Mutating a nanobody against acylphosphatase

The target is acylphosphatase from Gammaproteobacteria, and the binder is a nanobody, with each chain numbered sequentially from its first residue.

Target sequence: MKTSVNEKGRVVCCRCYVSGRVQGVFFRATSRREAERLGLTGYAKNLLDGRVEVVACGDAAAVEALREWLHQGPPSAQVTAVVCETLFGEEYRGFSIG

Starting nanobody sequence: DVQLVESGGGSVQAGGSLRLSCAASGRTFIVDVMAWFRQAPGKEREFVVAIFLKDEDTSYADSVKGRFTISVDNAKDTVYLQMNSLKPEDTAVYYCAAGNSLLLGPSDYSYWGLGTQVTVSS

Every structure and every binding outcome described here was computed by a model; none was measured in a laboratory.

The first mutant carries two substitutions in CDR2, alanine 50 to glutamate and aspartate 57 to glutamine. The sequence containing both is predicted to bind the target far more loosely, so the starting design remains the template. There, the binder's Ala50 packs against the target's Phe26, while Asp57 forms a salt bridge with the target's Arg28 and its side chain hydrogen-bonds to the backbone of Arg28 and Ala29. The model settles on no reliable interface for the mutant. A likely reason is charge: glutamate brings one to a nonpolar contact, and glutamine removes one that Arg28 was pairing with.

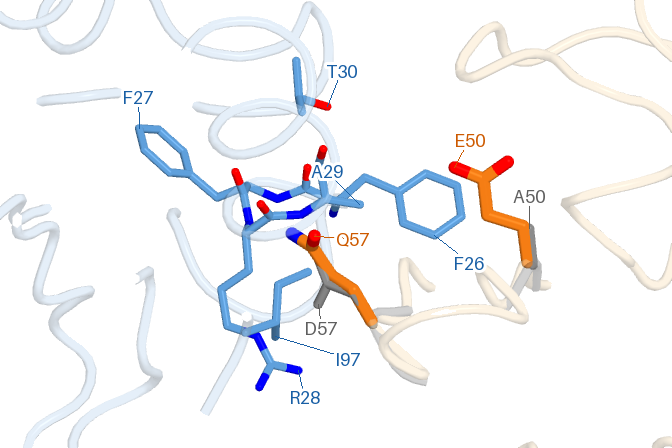
Alanine 50 to glutamate and aspartate 57 to glutamine, laid onto the earlier design's pose, with the old side chains in gray, the new ones in orange and target residues including Phe26, Arg28 and Ala29 in blue. Dashes in these pictures mark polar contacts in a single prediction; a bond that most other predictions lack is treated as absent in the text.

The next mutant combines glutamate 56 to asparagine with serine 59 to valine, again in CDR2. After these substitutions, the binder is predicted to hold on to the target much more loosely than the template does, and neither is kept. Glu56 has no lasting contact with the target, whereas Ser59 rests against the target's Val25 and Phe26. The mutant's own contacts cannot be read with confidence. Valine is bulkier than serine and lacks its hydroxyl, which may matter in this spot, but the pair leaves the cause open.

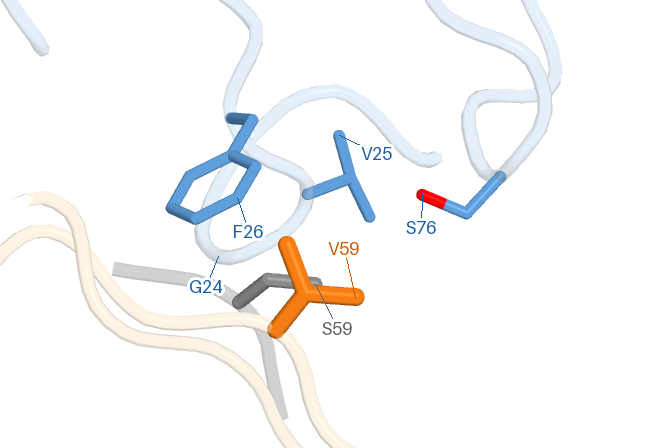
Serine 59 to valine, near the target's Val25 and Phe26, with Gly24 and Ser76 also drawn.

A single substitution follows in CDR2: isoleucine 51 to aspartate. Under this change, binding to the target is predicted to be far worse, and the template stays as it was. Ile51 only grazes the target's Phe26, so little direct contact is at stake, and the model offers no dependable pose for the mutant. The probable problem is a negative charge placed in nonpolar surroundings.

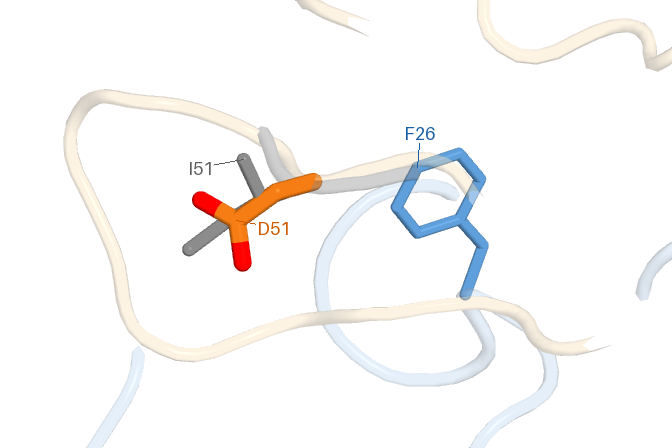
Isoleucine 51 to aspartate, beside the target's Phe26.

Threonine 58 to phenylalanine also changes CDR2. The sequence containing it is predicted to bind the target more loosely, by a clear but not extreme margin, and the template is retained. Thr58 pairs backbone to backbone with the target's Val25 and Phe26. Phenylalanine has a backbone too, so the hydrogen bonds are not ruled out by chemistry alone; its much larger side chain may be what disturbs the fit. The mutant's pose is too uncertain to confirm this.

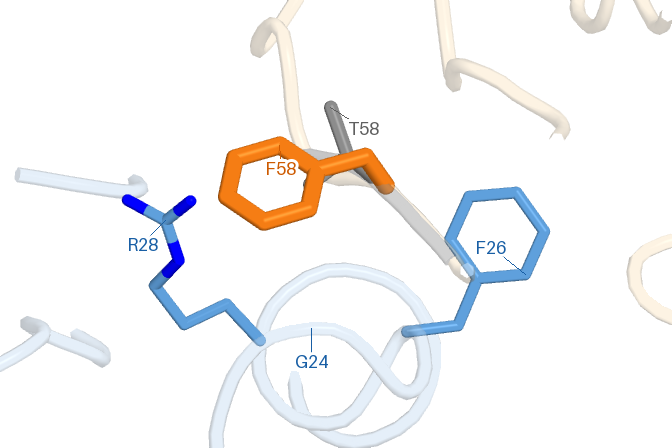
Threonine 58 to phenylalanine, with the target's Gly24, Phe26 and Arg28.

Another mutant joins lysine 54 to glutamate, in CDR2, with aspartate 108 to tyrosine, in CDR3. After these substitutions, the binder is predicted to hold on to the target more tightly than the template does, and both are carried forward. Lys54 sits near the target's Arg32, positive beside positive; Glu54 instead forms a salt bridge with it. That reversal of charge plausibly helps, even though the binder's Val33 loses its packing on Phe26. Residue 108 has no lasting target contact before or after, and its share of the gain cannot be separated.

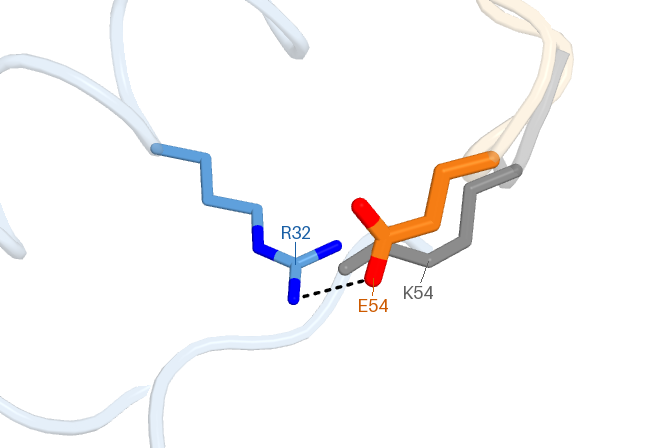
Lysine 54 to glutamate, facing the target's Arg32.

On the new template, alanine 50 to aspartate is paired with aspartate 57 to arginine. Under these CDR2 substitutions, binding to the target is predicted to be far worse, and neither is adopted. Ala50 still packs on the target's Phe26, and Asp57 still pairs with Arg28 and bonds to the backbone of Arg28 and Ala29. Arginine at 57 would set two positive charges near each other, a likely source of repulsion, while aspartate at 50 puts a charge against an aromatic ring. No trustworthy interface emerges for the mutant.

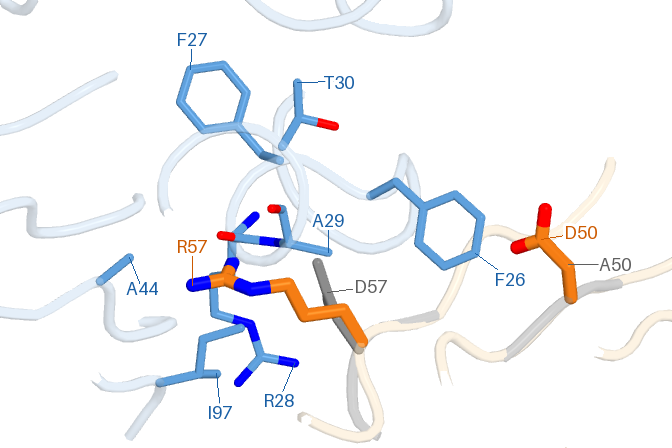
Alanine 50 to aspartate and aspartate 57 to arginine, laid onto the earlier design's pose, with target residues including Phe26, Arg28 and Ala29.

Next come phenylalanine 52 to alanine, in CDR2, and tyrosine 109 to phenylalanine, in CDR3. The sequence containing both is predicted to bind the target much more tightly, and both enter the template. Phe52 packs on the target's Phe26 and Ala29; Ala52 keeps only the contact with Phe26. Residue 109 has no lasting target contact in either form. Elsewhere, the binder's Val33 packs on Phe26 again. Counting contacts does not explain so large a gain. Relief of crowding by the smaller residue at 52 is possible, but the two substitutions are not tested apart.

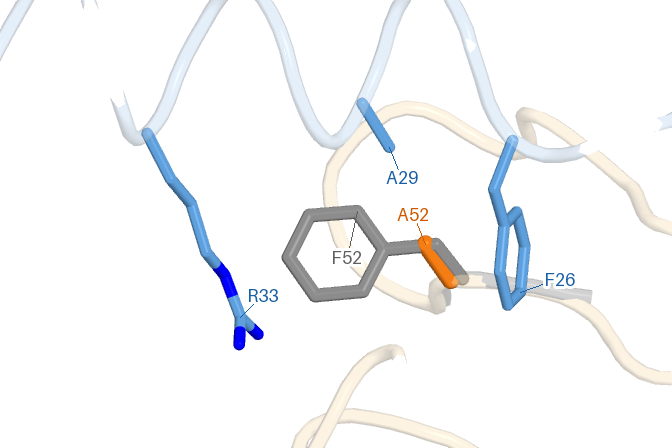
Phenylalanine 52 to alanine, with the target's Phe26, Ala29 and Arg33.

The following mutant has valine 33 to serine, in CDR1, and leucine 103 to isoleucine, in CDR3. After these substitutions, the binder is predicted to hold on to the target far more loosely than the template does, so both are dropped. Val33 packs on the target's Phe26 and Leu103 on its Pro75; their replacements make only slight contact. Ala50 also loses Phe26, and Thr58 loses its backbone pairing with Val25 and Phe26. New polar contacts appear, including a salt bridge from Asp55 to the target's Arg33, yet they do not compensate in the prediction. Serine's polarity suits Phe26 less well than valine, which may contribute.

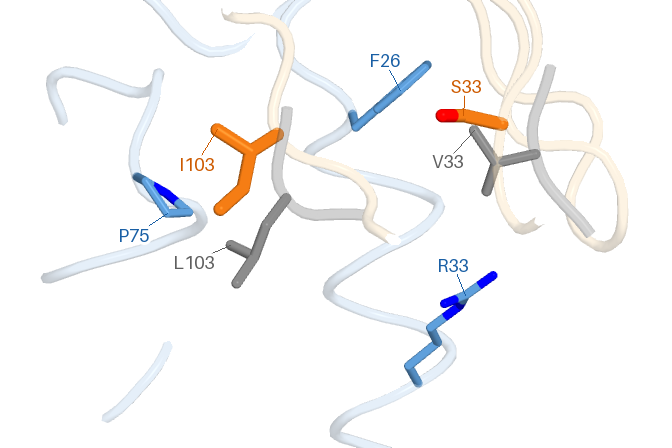
Valine 33 to serine and leucine 103 to isoleucine, near the target's Phe26, Arg33 and Pro75.

Leucine 103 to proline and leucine 104 to threonine alter neighboring CDR3 positions. Under this pair, binding to the target is predicted to be far worse, and the template is unchanged. Leu103 packs on the target's Pro75, and Leu104 on Phe26. Proline restricts the backbone and threonine is more polar than leucine, so either could weaken these nonpolar contacts. The mutant has no pose firm enough to show which matters.

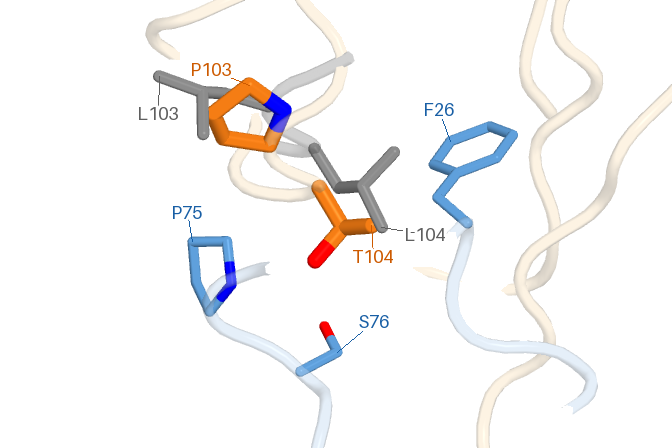
Leucine 103 to proline and leucine 104 to threonine, with the target's Phe26, Pro75 and Ser76.

Two prolines enter CDR2 in the next mutant: alanine 50 to proline and isoleucine 51 to proline. The sequence containing them is predicted to bind the target far more loosely, and neither is kept. Ala50 packs on the target's Phe26 and Ile51 touches it lightly. Proline is nonpolar, so polarity is not the objection here; its rigid backbone is a more likely one. The resulting interface is not predicted reliably.

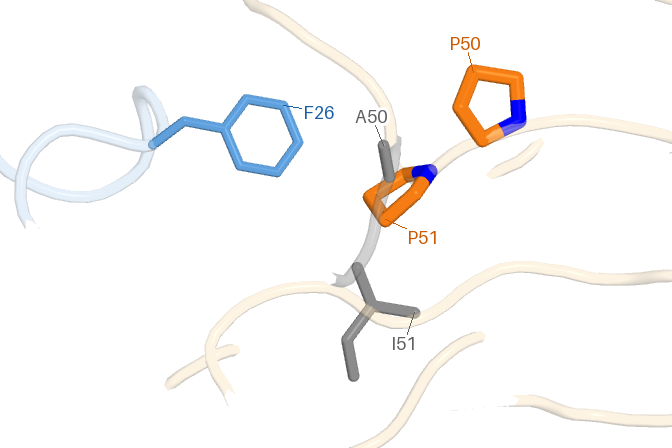
Alanine 50 to proline and isoleucine 51 to proline, beside the target's Phe26.

Alanine 52 to valine is tried alone in CDR2. After this substitution, the binder is predicted to hold on to the target about as tightly as the template does, and alanine stays. Both side chains pack on the target's Phe26. Valine is only modestly larger and equally nonpolar, consistent with the small effect.

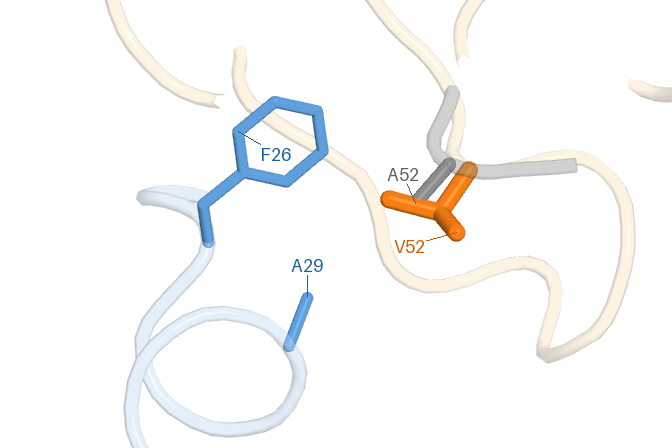
Alanine 52 to valine, with the target's Phe26 and Ala29.

Alanine 50 to tryptophan and aspartate 57 to tryptophan put two large aromatic residues in CDR2. Under these substitutions, binding to the target is predicted to be far worse, and the template holds. Small Ala50 gives up its place against the target's Phe26 to a much bulkier residue, and the charge that pairs Asp57 with Arg28 is gone. Both changes look unfavorable, though the uncertain pose does not divide the blame.

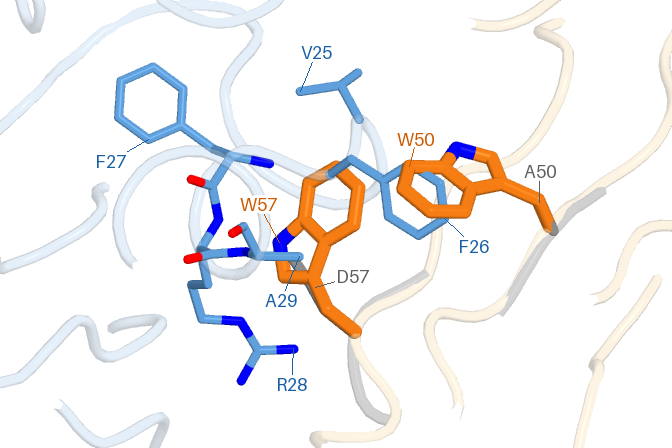
Alanine 50 to tryptophan and aspartate 57 to tryptophan, laid onto the earlier design's pose, with target residues including Phe26, Arg28 and Ala29.

In another CDR2 pair, alanine 52 becomes leucine and aspartate 57 becomes asparagine. The sequence containing alanine 52 to leucine and aspartate 57 to asparagine is predicted to bind the target far more loosely, and neither is adopted. Ala52 packs on the target's Phe26, while Asp57 has its salt bridge with Arg28 and side-chain bonds to the backbone of Arg28 and Ala29. Asparagine is close to aspartate in size but uncharged, so losing the salt bridge is a reasonable suspect. Leucine's part is unresolved, and the mutant's contacts are not clear.

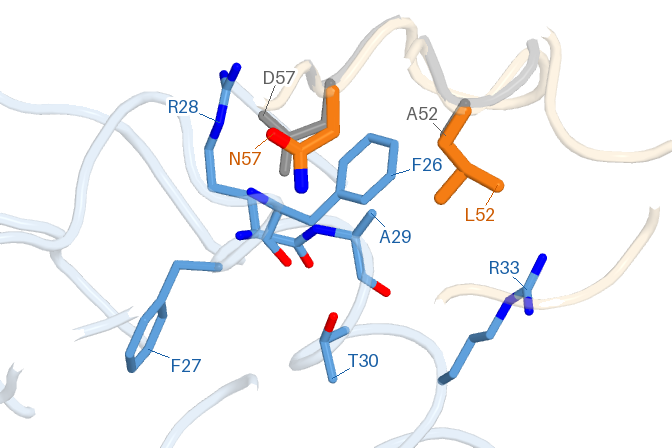
Alanine 52 to leucine and aspartate 57 to asparagine, laid onto the earlier design's pose, with target residues including Phe26, Arg28 and Ala29.

Leucine 104 to valine is a lone substitution in CDR3. After it, the binder is predicted to hold on to the target more tightly than the template does, and valine is carried forward. Both residues pack on the target's Phe26, while Ala52 loses its own contact there. The contacts do not account for the gain; a smaller nonpolar side chain may simply fit better.

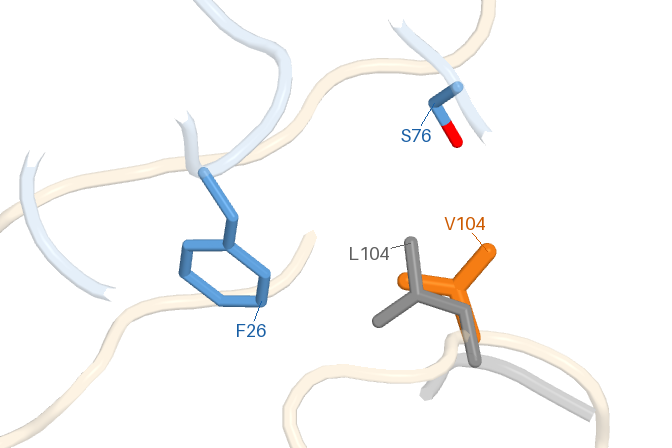
Leucine 104 to valine, with the target's Phe26 and Ser76.

With Val104 in the template, isoleucine 51 to valine, in CDR2, is joined to serine 101 to tyrosine, in CDR3. Under this pair, binding to the target is predicted to be worse, and neither is kept. Residue 51 touches the target's Phe26 only slightly before and after, as residue 101 does Arg33. The visible loss is elsewhere: Val104 no longer packs on Phe26. Tyrosine's added bulk might disturb CDR3, but the pair does not isolate it.

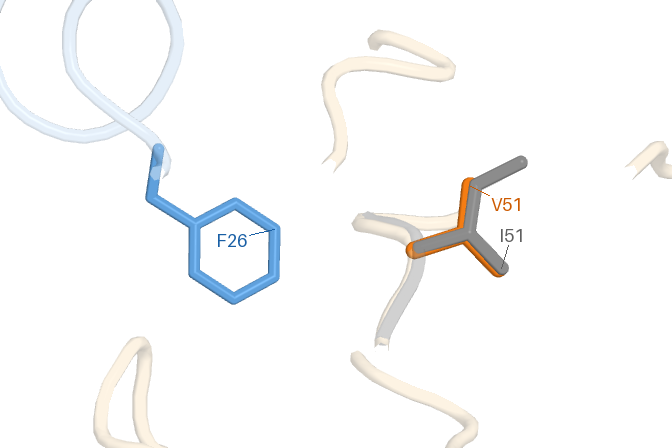
Isoleucine 51 to valine, beside the target's Phe26.

Aspartate 55 to alanine, in CDR2, comes with leucine 102 to glutamate, in CDR3. The sequence containing both is predicted to bind the target far more loosely, so the template stands. Asp55 forms a salt bridge with the target's Arg32 and packs on Ile97. Leu102 packs on Phe26, Ala29, Thr30 and Arg33. Alanine cannot make the salt bridge, and glutamate puts a charge into a largely nonpolar contact; either may be costly. The mutant's pose is unreliable.

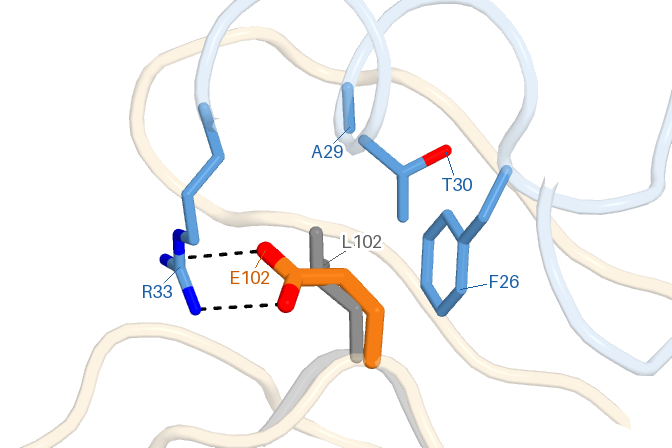
Leucine 102 to glutamate, with the target's Phe26, Ala29, Thr30 and Arg33.

The next mutant is gentler on paper: aspartate 57 to glutamate and leucine 102 to phenylalanine. After these substitutions, the binder is predicted to hold on to the target far more loosely than the template does, and both are rejected. Glu57 keeps the salt bridge with the target's Arg28, but its side chain now bonds to the backbone of Gly24 and Phe26 instead of Arg28 and Ala29. Phe102 keeps its predecessor's contacts. Meanwhile Asp55 loses its salt bridge with Arg32, and Thr58 loses its backbone pairing with Val25 and Phe26. Glutamate's extra length may favor the shift, so charge alone seems insufficient at 57.

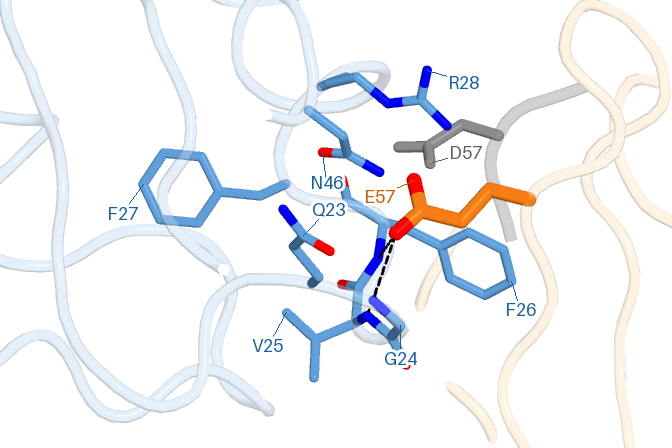
Aspartate 57 to glutamate, with target residues including Gly24, Phe26 and Arg28.

Serine 59 to threonine, in CDR2, is combined with asparagine 100 to tyrosine, in CDR3. Under these substitutions, binding to the target is predicted to be far worse, and neither is retained. Thr59 still packs on the target's Val25 and Phe26. At position 100, the backbone hydrogen bond to Arg33 disappears, leaving slight contact. Tyrosine's bulk may hinder that approach, although threonine's contribution remains untested.

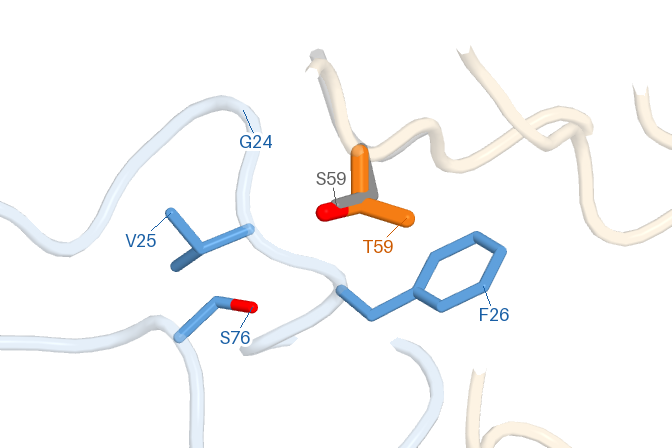
Serine 59 to threonine, with the target's Gly24, Val25, Phe26 and Ser76.

Aspartate 57 to tryptophan now stands alone. The sequence containing it is predicted to bind the target far more loosely, and the template is unchanged. Tryptophan cannot replace the salt bridge to the target's Arg28, and it is much larger than aspartate. The pose is again uncertain, but this mutant shows that changing residue 57 by itself can bring a large predicted loss.

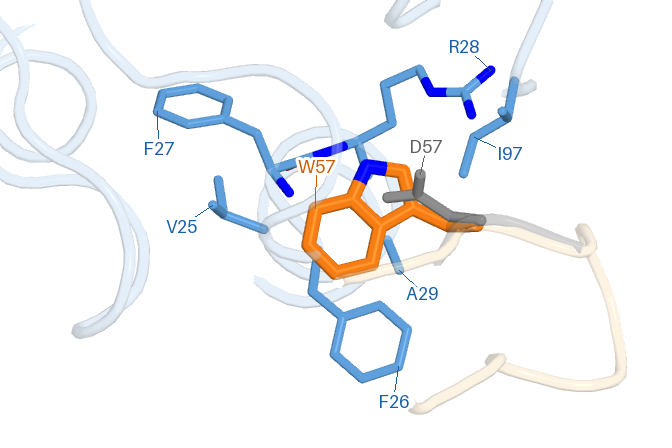
Aspartate 57 to tryptophan, laid onto the earlier design's pose, with target residues including Phe26, Arg28 and Ala29.

The best design is therefore the template holding Ala52, Glu54, Val104, Tyr108 and Phe109. It is predicted to bind far more tightly than the starting nanobody, through an interface modelled with confidence.

Final nanobody sequence: DVQLVESGGGSVQAGGSLRLSCAASGRTFIVDVMAWFRQAPGKEREFVVAIALEDEDTSYADSVKGRFTISVDNAKDTVYLQMNSLKPEDTAVYYCAAGNSLLVGPSYFSYWGLGTQVTVSS

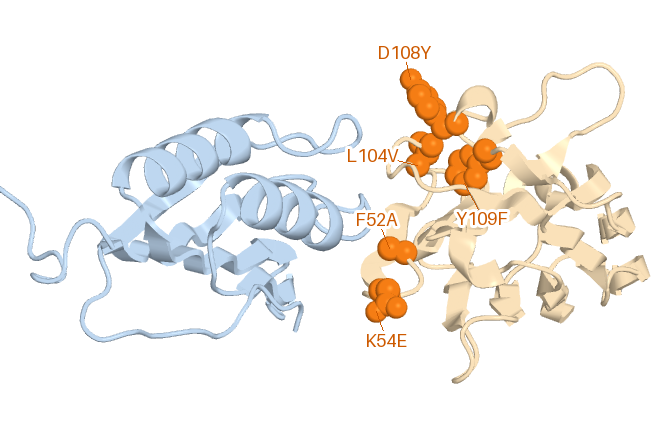
The whole final complex, with the target in pale blue, the binder in pale orange and the side chains that differ from the start as orange spheres.

The predictions favor a binder that surrounds the target's Phe26 with modest nonpolar side chains and meets its arginines with acids. Asp57 is the clearest requirement: every replacement tried there accompanies a large predicted loss, and tryptophan does so alone. Even glutamate, in a pair, fares badly, so both charge and size appear to matter. Asp55 pairs with Arg32, Asp32 with Arg33 and Asp62 with Arg21; the last two were never varied. Glutamate at 54 is favored over lysine, with the caveat that its gain came in a pair and its salt bridge is not among the final model's contacts.

Around Phe26, the predictions favor keeping Ala50 small, Val33 nonpolar and position 104 as valine. At 52, alanine and valine look equivalent, while phenylalanine seems too large, though it was replaced as part of a pair. Leu102 and Leu103 supply further nonpolar contact, and Ser59 and Asn100 are best left alone; the evidence at these four comes only from pairs. What to avoid is clearer at two sites tested singly: a charge at 51 and a bulky aromatic at 58, where the backbone pairs with the target. Prolines at 50 and 51 together are also disfavored.